# Side-chain replacements in a nanobody against a polymerase beta nucleotidyltransferase domain

A surface that mixes charged and greasy groups poses a chemical problem: a binder must cover the nonpolar side chains without stranding polar groups away from water. The site considered here, on a polymerase beta nucleotidyltransferase domain-containing protein from the Microgenomates group, is such a surface, formed by a helix and a neighboring strand. All structures and binding effects described here are computed predictions, not measurements.

Target sequence: MSKYEKRLKQLVEILSEFKPEKIYTYGSWTKGSAKKDSDIDLALVVKTNSDTLELKREIAVKLFDEKYPYDLEPDIRVITKDVFNYRLSKGDPFVSNVAAGRLIYES

Starting nanobody sequence: EVQLVESGGGVVQPGGSLRLSCVASRIFIGGYDMAWYRQTPGNQRDWLATILTPDLTIYADSVKGRFTVSRDNAKNTVYLQMNSLRPEDTALYYCRDLQDGYWGQGTLVTVSS

Backbone model:
Amino acid sequence: MSKYEKRLKQLVEILSEFKPEKIYTYGSWTKGSAKKDSDIDLALVVKTNSDTLELKREIAVKLFDEKYPYDLEPDIRVITKDVFNYRLSKGDPFVSNVAAGRLIYES
Amino acid sequence: EVQLVESGGGVVQPGGSLRLSCVASRIFIGGYDMAWYRQTPGNQRDWLATILTPDLTIYADSVKGRFTVSRDNAKNTVYLQMNSLRPEDTALYYCRDLQDGYWGQGTLVTVSS
């Protein structure tokens, strides 16, 4: 397993414990343009009415407690299902890029 | 359209093992990200594991260390090896194509003495 694959596996296994609706990975690693130290881009789609700021904080704490090594920096975005679907329907460039990525997990 | 057929379910005693198969048609399985789920009556489906192409495997905490997902591209098949089975593993097991979202019809696993 590459370092990227090891870190992606670690991140997704930790994030799945939060029971999101979906986890996508996107960005340079999925497009073949990554450098050896490129960030790992992940998006969590969560239930409507979730407190996304609190959830981002809880994720950061969990990564610290699990001793994630940060040799590849995670860039984790948390978006509610209703906001994600609305932005996608309007052709938002960021959400469209996420949706074109790899769906790794869906509840 | 993609067609997925699960098999290998059955009745097994606690502590036993089973290997489930998911045979795909109309796609080449080696190019697809696949997942396994299970469902008990009256509950939502629970995600168990994902296998990303080529062979990166990711597990739910509840099955990590007991279940192993793999694929055989020559047979166009994804496997779920289930070891150390418990009564709470009793469920209908499904494979799923994560690209197009197709589900199989499921195979029943019953763990009882």
């Amino acid at each position: 397993m590459s370092k990227y694959e090891k870190r992606l596996k670690q991140l997704v296994e930790i994030l799945s414990e939060f029971k999101p609706e979906k986890i996508y990975t996107y960005g340079s690693w999925t497009k073949g343009s990554a450098k050896k130290d490129s960030d790992i881009d992940l998006a969590l789609v969560v239930k409507t009415n979730s407190d996304t700021l609190e959830l981002k904080r809880e994720i950061a704490v969990k990564l610290f407690d699990e001793k994630y090594p940060y040799d590849l920096e995670p860039d984790i975005r948390v978006i509610t299902k209703d906001v994600f679907n609305y932005r996608l329907s309007k052709g938002d460039p960021f959400v469209s890029n996420v949706a074109a990525g790899r769906l790794i997990y869906e509840s | 359209e993609v067609q997925l057929v699960e098999s290998g379910g059955g009745v097994v005693q606690p502590g036993g093992s089973l290997r489930l198969s998911c045979v795909a048609s109309r796609i080449f399985i080696g190019g697809y990200d696949m997942a396994w789920y299970r469902q008990t009556p009256g509950n939502q489906r629970d995600w168990l594991a994902t296998i990303l192409t080529p062979d990166l495997t990711i597990y739910a905490d509840s099955v990590k260390g007991r279940f192993t997902v793999s694929r055989d591209n020559a047979k166009n098949t994804v496997y779920l090896q289930m070891n150390s089975l418990r009564p709470e593993d009793t469920a209908l097991y499904y494979c799923r194509d994560l690209q197009d979202g197709y589900w199989g019809q499921g195979t029943l696993v019953t763990v009882s003495s």

Numbering is sequential along each chain and follows no antibody scheme. The target's helix presents Leu8 and Val12 among the charged Glu5, Lys9, Glu13 and Glu17, while its strand runs from Arg102 through Leu103, Ile104 and Tyr105 to Glu106. The nanobody meets both largely through CDR2, supported by CDR1, CDR3 and the framework. Each step is compared with the parent sequence, the best design up to that point. Replaced residues always belong to the binder.

## Asparagine in place of Asp100

With asparagine in place of Asp100, computed binding is essentially unchanged. Neither side chain at this CDR3 position holds a steady contact with the target, so the charge appears dispensable. The parent sequence stays.

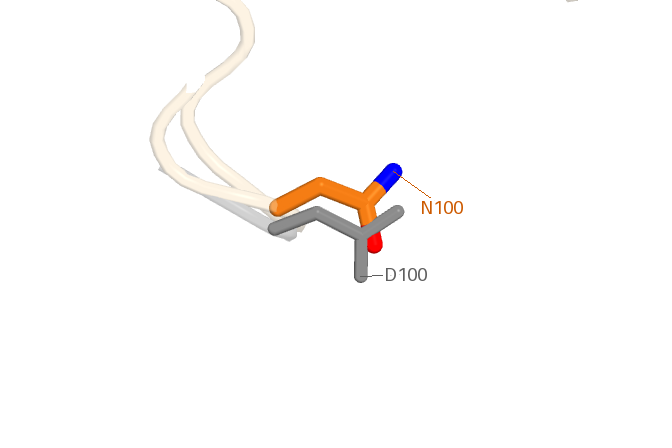
Asparagine in place of Asp100, with the old side chain gray and the new one orange; target residues, blue in these close-ups, are too distant to appear. Dashes in these pictures mark polar contacts in a single prediction; the text counts only contacts that most of the models share.

## Tryptophan in place of Thr50 and asparagine in place of Leu56

Tryptophan in place of Thr50, together with asparagine in place of Leu56, makes the modelled interface deteriorate sharply, and both are discarded. In the parent's CDR2, Thr50 lies against the target's Ile104 and hydrogen-bonds to its backbone, while Leu56 covers the target's Met1, Glu5 and Lys9. The variant has no reliably predicted binding mode. Crowding by the indole or loss of leucine's nonpolar surface could each be responsible.

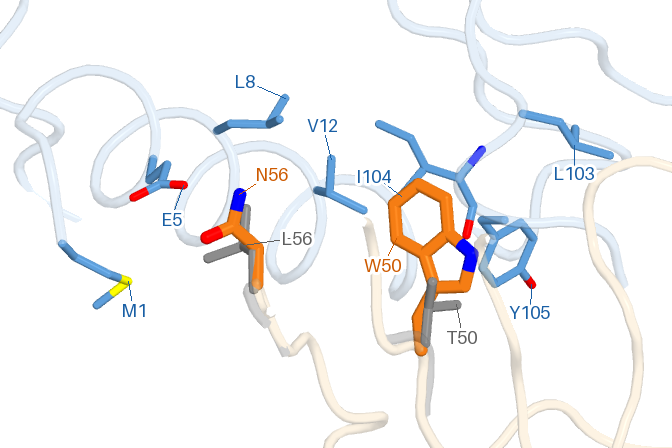
Tryptophan at 50 and asparagine at 56, overlaid on the parent's pose near target Met1, Glu5 and Ile104.

## Asparagine in place of Asp33

Asparagine in place of Asp33 is expected neither to help nor to hurt, and is not kept. The CDR1 aspartate forms a salt bridge with the target's Arg102, whereas the neutral amide only grazes Arg102 and Leu103. The side-chain hydrogen bond from the binder's Thr53 to Arg102 also goes. These polar contacts seem to contribute little overall, perhaps because water competes for them.

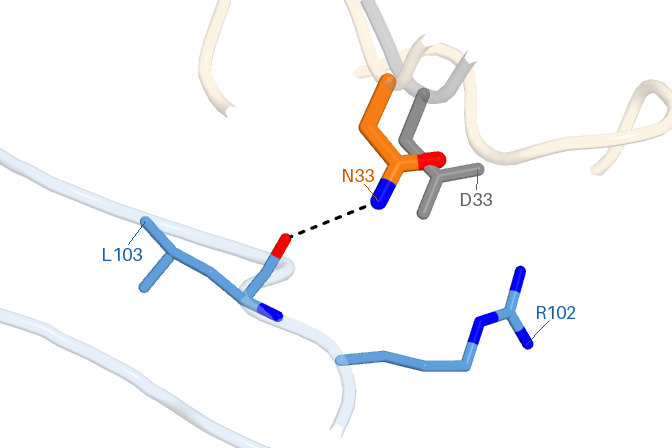
Asparagine in place of Asp33, beside target Arg102 and Leu103.

## Arginine in place of Pro54

Computed binding goes down with arginine in place of Pro54. This CDR2 proline has no lasting target contact, and arginine adds a salt bridge to the target's Glu5, so the contacts do not explain the decline. Proline, which is retained, may help hold the loop's shape.

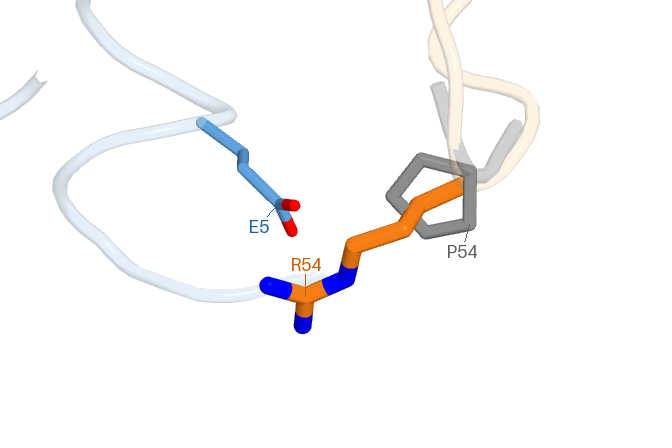
Arginine in place of Pro54, with target Glu5.

## Lysine in place of Thr53 and serine in place of Thr57

Introducing lysine in place of Thr53 and serine in place of Thr57 leaves the modelled interface about as good as before. Both CDR2 positions keep their backbone hydrogen bonds, 53 to the target's Arg102 and 57 to its Lys9, and only the Thr53 side-chain bond to Arg102 disappears. Contacts made through the main chain plausibly explain this tolerance. The parent sequence stands.

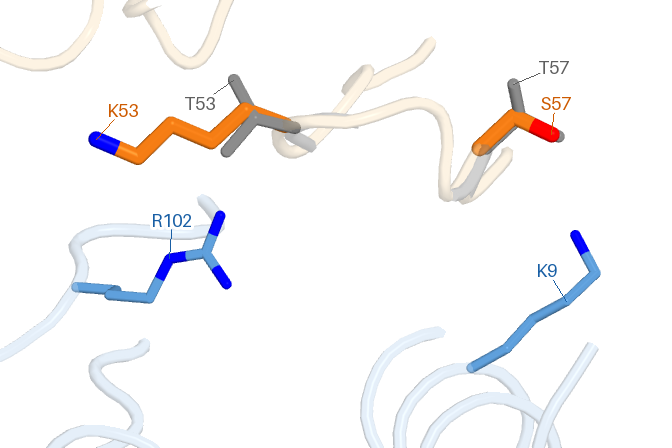
Lysine at 53 and serine at 57, with target Arg102 and Lys9.

## Alanine in place of Leu98

Alanine in place of Leu98 is computed to be highly unfavorable. The CDR3 leucine only brushes the target's Leu103 and Ile104, yet without it no dependable complex is predicted. Such light contact hardly accounts for the effect; leucine may also support the binder's own surface. It remains in place.

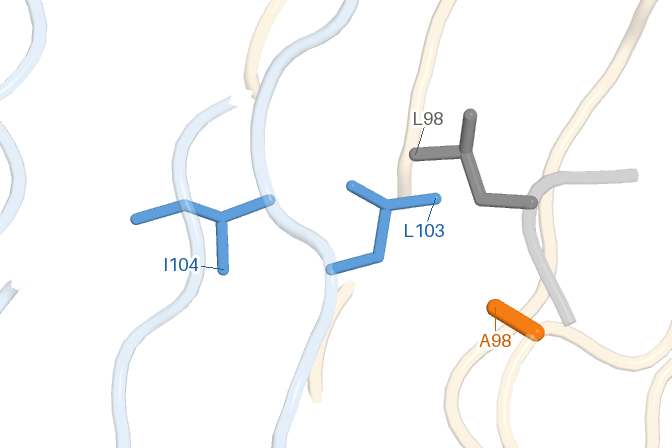
Alanine in place of Leu98, near target Leu103 and Ile104.

## Phenylalanine in place of Ile58

With phenylalanine in place of Ile58, the modelled interface improves. The CDR2 isoleucine touches only the target's helix, at Lys9, Val12 and Glu13. The ring keeps Lys9 and Val12, leaves Glu13 and reaches Leu8 and Ile104, probably filling the nonpolar space between helix and strand more completely.

Nearby binder residues adjust. Tyr37 moves its hydrogen bond from the backbone of the target's Glu106 to the side chain, Trp47 shifts from Ser16 toward Ile104 and Glu106, and Thr50 loses its bond to the Ile104 backbone. This variant becomes the parent sequence.

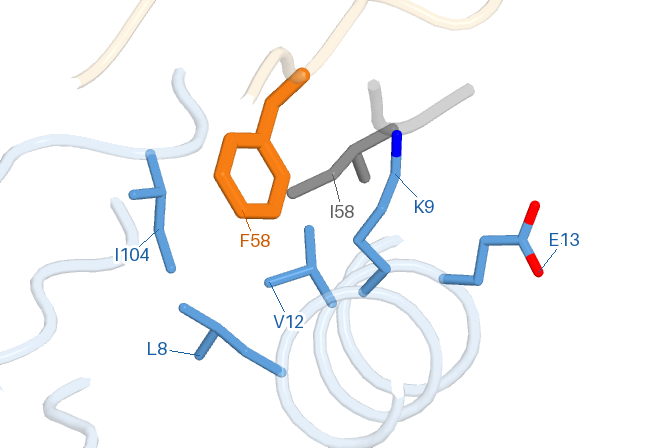
Phenylalanine in place of Ile58, among target Leu8, Lys9, Val12, Glu13 and Ile104.

## Threonine in place of Asp33

Threonine in place of Asp33 is expected to help greatly, and is carried forward. It gives up the salt bridge to the target's Arg102 and merely skims Leu103. The binder's Tyr37, Trp47 and Thr50, however, recover their original contacts, including the hydrogen bonds to the backbone of the target's Glu106 and Ile104. A compact side chain may let the strand seat better. Charge removal alone seems insufficient, since asparagine made no difference, albeit before Phe58 was present.

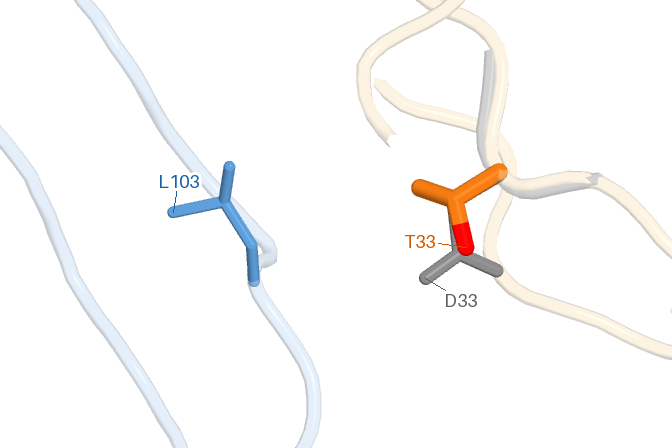
Threonine in place of Asp33 near target Leu103, with the old binder overlaid on the new pose.

## Isoleucine in place of Leu52

Isoleucine in place of Leu52 lowers computed binding and is set aside. The CDR2 leucine rests on the target's Arg102 and Ile104, but its isomer reaches only Arg102. The binder's Thr53 loses its hydrogen bonds to that arginine, although Thr33 gains one. Branching closer to the backbone apparently fits this spot less well.

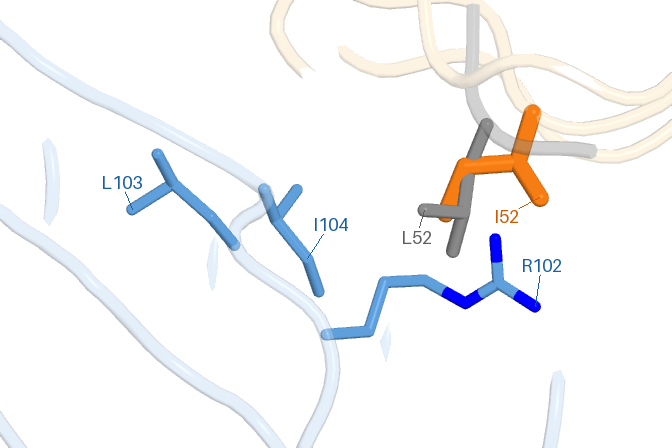
Isoleucine in place of Leu52, with target Arg102, Leu103 and Ile104.

## Asparagine in place of Leu52

For asparagine in place of Leu52, the predicted effect is strongly unfavorable. The amide still touches the target's Arg102 and Ile104, but the backbone hydrogen bond from the binder's Thr53 to Arg102 is lost. Asparagine resembles leucine in outline and is polar, so the two replacements at 52 suggest that both shape and hydrophobicity matter. Leucine stays.

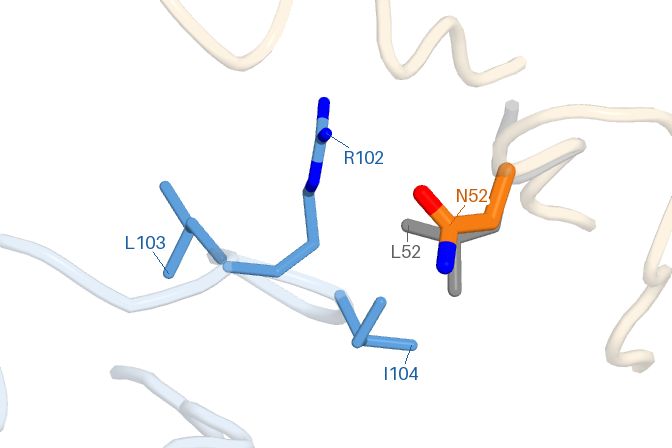
Asparagine in place of Leu52, against target Arg102, Leu103 and Ile104.

## Histidine in place of Tyr59

Histidine in place of Tyr59 makes no appreciable difference to computed binding and is not adopted. This CDR2 position hydrogen-bonds to the target's Glu13 through its backbone, which histidine does just as tyrosine does.

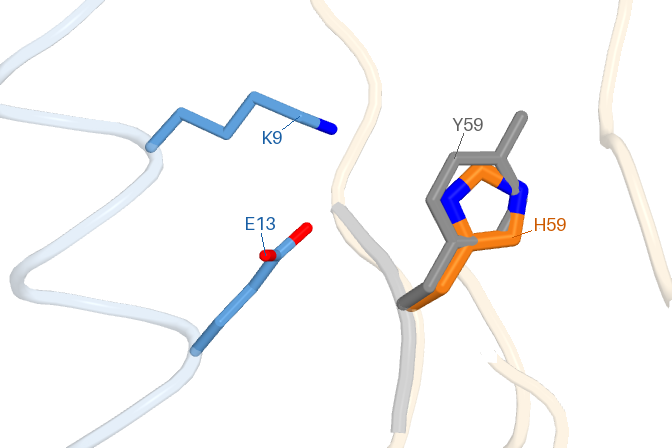
Histidine in place of Tyr59, near target Lys9 and Glu13.

## Serine in place of Thr50 and tyrosine in place of Phe58

Serine in place of Thr50, combined with tyrosine in place of Phe58, is expected to hurt badly, and the parent sequence is kept. Serine preserves the bond to the target's Ile104 backbone but no longer packs against that residue. Tyrosine has the same neighbors as phenylalanine, bringing a hydroxyl into largely nonpolar surroundings. The binder's Thr33 and Leu98 gain contacts with the strand, while Thr53 loses its bonds to Arg102. The missing methyl, the added hydroxyl or both could be at fault.

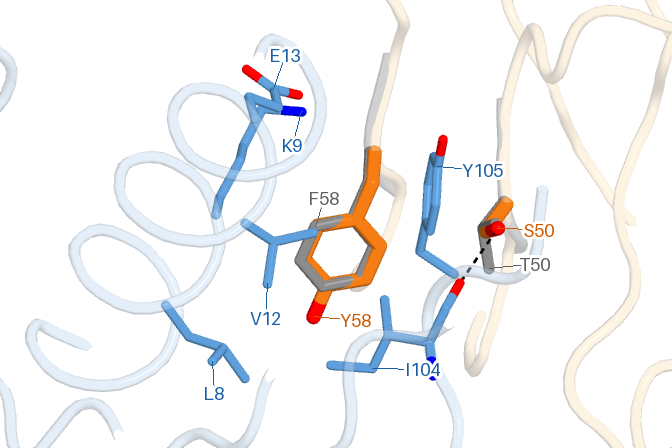
Serine at 50 and tyrosine at 58, with target Leu8, Lys9, Val12 and Ile104.

## Lysine in place of Tyr32 and valine in place of Thr53

Computed binding goes up with lysine in place of Tyr32 and valine in place of Thr53, and this variant becomes the parent sequence. Position 32, in CDR1, has no persistent target contact in either form. Valine keeps the backbone bond to the target's Arg102 but lacks the hydroxyl for the side-chain bond, and the binder's Leu98 now settles against the target's Leu103. That closer packing may contribute, although neither replacement can be credited alone.

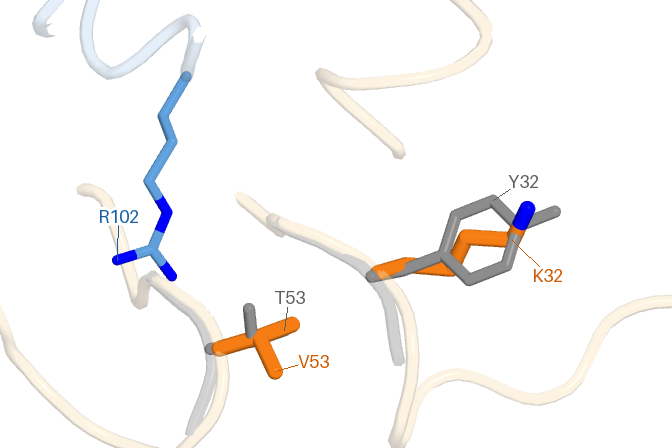
Lysine at 32 and valine at 53, with target Arg102.

## Asparagine in place of Tyr59

Asparagine in place of Tyr59 is computed to be roughly neutral, so tyrosine remains. The backbone bond to the target's Glu13 persists, though the binder's Lys64 stops packing against that glutamate. An aromatic ring seems unnecessary here.

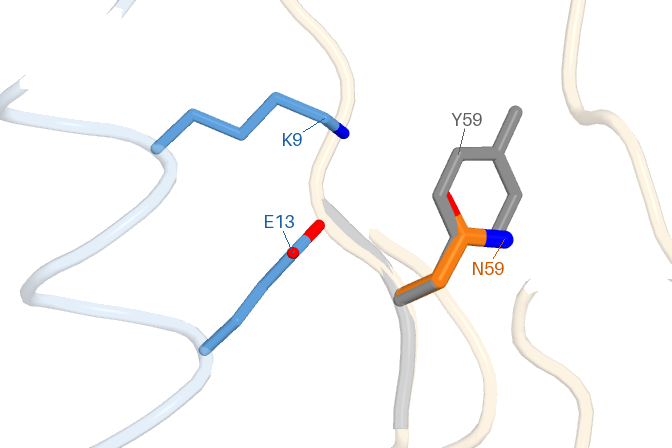
Asparagine in place of Tyr59, beside target Lys9 and Glu13.

## Arginine in place of Phe58 and isoleucine in place of Tyr59

The modelled interface deteriorates severely with arginine in place of Phe58 and isoleucine in place of Tyr59, and both are dropped. No trustworthy pose remains to show the ring's packing or the backbone bond to the target's Glu13. Arginine is the likelier cause, since it would put charge among the target's Leu8, Val12 and Ile104, close to Lys9, but isoleucine is not tested separately.

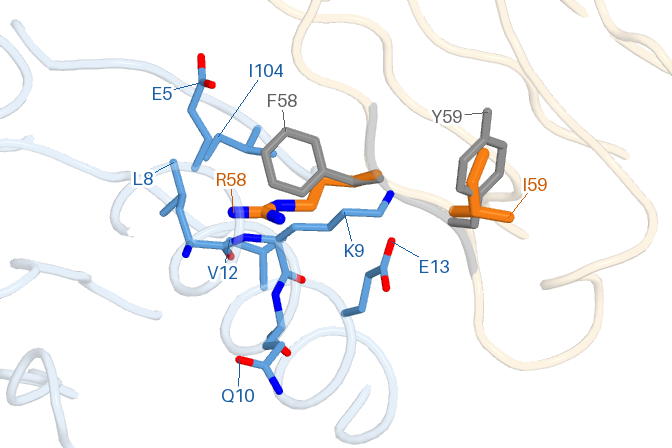
Arginine at 58 and isoleucine at 59, overlaid on the parent's pose near target Leu8, Lys9, Val12, Glu13 and Ile104.

## Phenylalanine in place of Tyr59

Computed binding holds level with phenylalanine in place of Tyr59. The backbone bond to the target's Glu13 is again intact, and the tyrosine hydroxyl appears to add little. The parent sequence is unchanged.

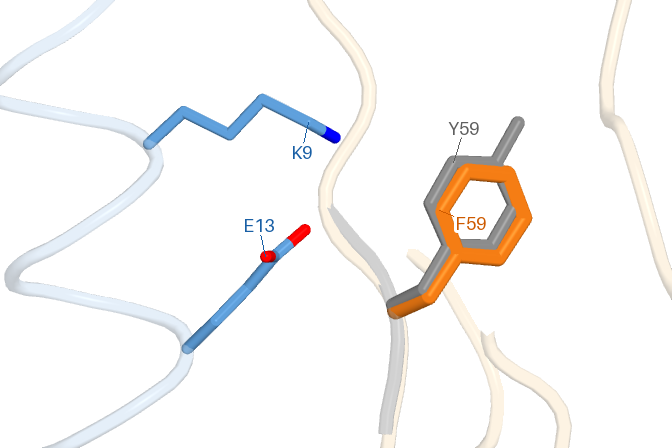
Phenylalanine in place of Tyr59, with target Lys9 and Glu13.

## Tyrosine in place of Arg96

Tyrosine in place of Arg96 is expected to do great harm, and is rejected. The CDR3 arginine forms a salt bridge with the target's Glu106, which a neutral ring cannot reproduce, and the variant finds no convincing placement. This charge pair probably anchors the end of the strand, although the ring's bulk may also interfere.

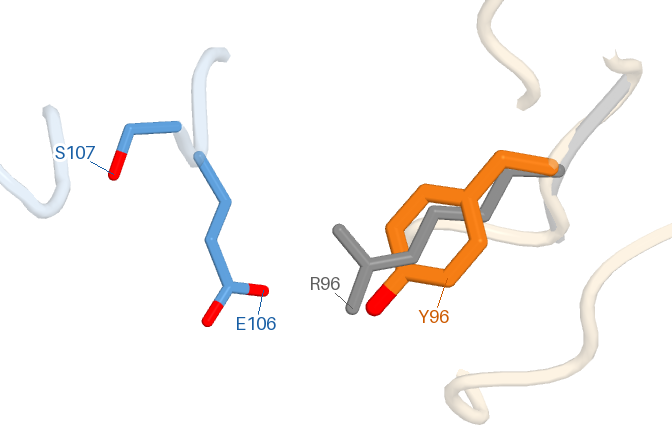
Tyrosine in place of Arg96, overlaid on the parent's pose near target Glu106 and Ser107.

## Methionine in place of Thr33

Methionine in place of Thr33 sends computed binding steeply down. The longer side chain lightly touches the target's Arg102 and Ile104 as well as Leu103. Meanwhile, the binder's Leu52 loses its packing on Arg102 and Ile104, and Tyr37 its packing on Glu106. Methionine may be propping the surfaces apart, so threonine is retained.

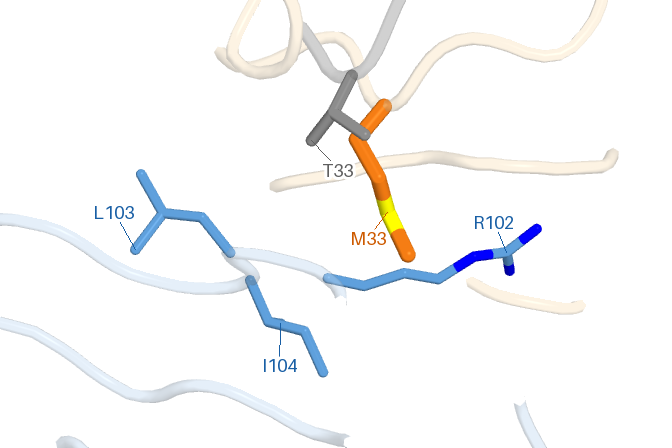
Methionine in place of Thr33, beside target Arg102, Leu103 and Ile104.

## Isoleucine in place of Thr50

Isoleucine in place of Thr50 is computed to be very unfavorable, and is not kept. It preserves threonine's branching but is larger and cannot hydrogen-bond to the target's Ile104 backbone through its side chain. The prediction no longer settles on a credible complex, suggesting a snug position that needs a small polar group.

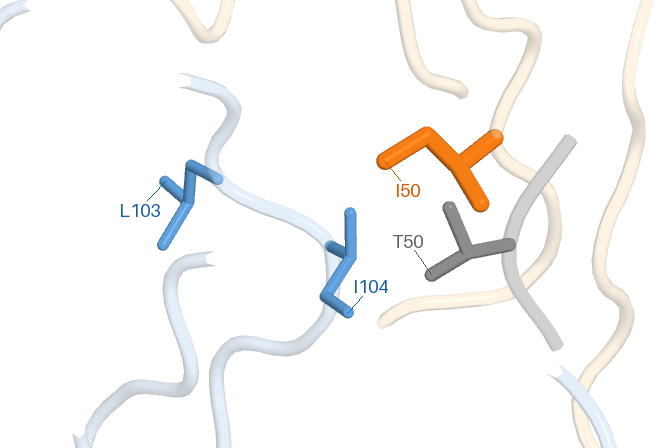
Isoleucine in place of Thr50, overlaid on the parent's pose near target Leu103 and Ile104.

## The resulting design

The best design carries lysine in place of Tyr32, threonine in place of Asp33, valine in place of Thr53 and phenylalanine in place of Ile58. Its interface is modelled with confidence, and its predicted binding is far better than at the start.

Final nanobody sequence: EVQLVESGGGVVQPGGSLRLSCVASRIFIGGKTMAWYRQTPGNQRDWLATILVPDLTFYADSVKGRFTVSRDNAKNTVYLQMNSLRPEDTALYYCRDLQDGYWGQGTLVTVSS

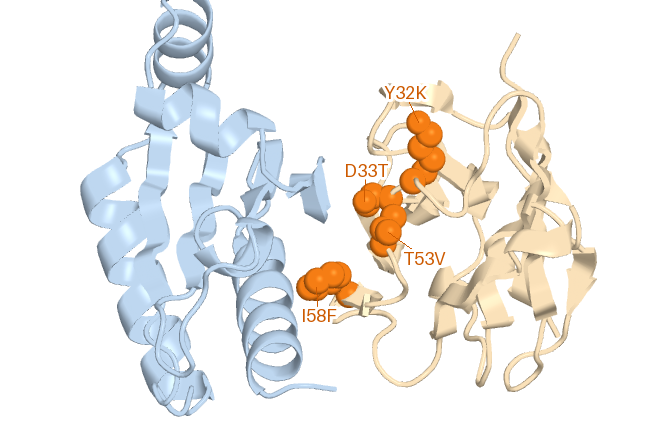
The final complex, with the target pale blue, the binder pale orange and the side chains that differ from the start as orange spheres.

## What this target asks of a binder

The predictions favor nonpolar packing around the target's Ile104, with polar contacts along the same strand. On the binder, this means phenylalanine at 58 to span helix and strand, leucine at 52 against Arg102 and Ile104, and leucine at 98 against Leu103 and Ile104. Threonine is preferred at 50, where it both packs and hydrogen-bonds, and at 33, where it leaves its neighbors room. Arginine at 96 pairs with the target's Glu106. Framework residues Tyr37, Trp47 and Lys64 also contact the target but remain untested.

Binder positions 53, 57 and 59 bond through their backbones and appear more permissive, as does the non-contacting position 100. The predictions argue against a long side chain at 33, a bulkier nonpolar one at 50, polarity or altered branching at 52, shortening 98, replacing Pro54 with arginine and, less certainly, polar or charged groups at 58. Salt bridges are a poor guide by themselves: computed binding rises when threonine removes one at 33 and falls when arginine adds one at 54.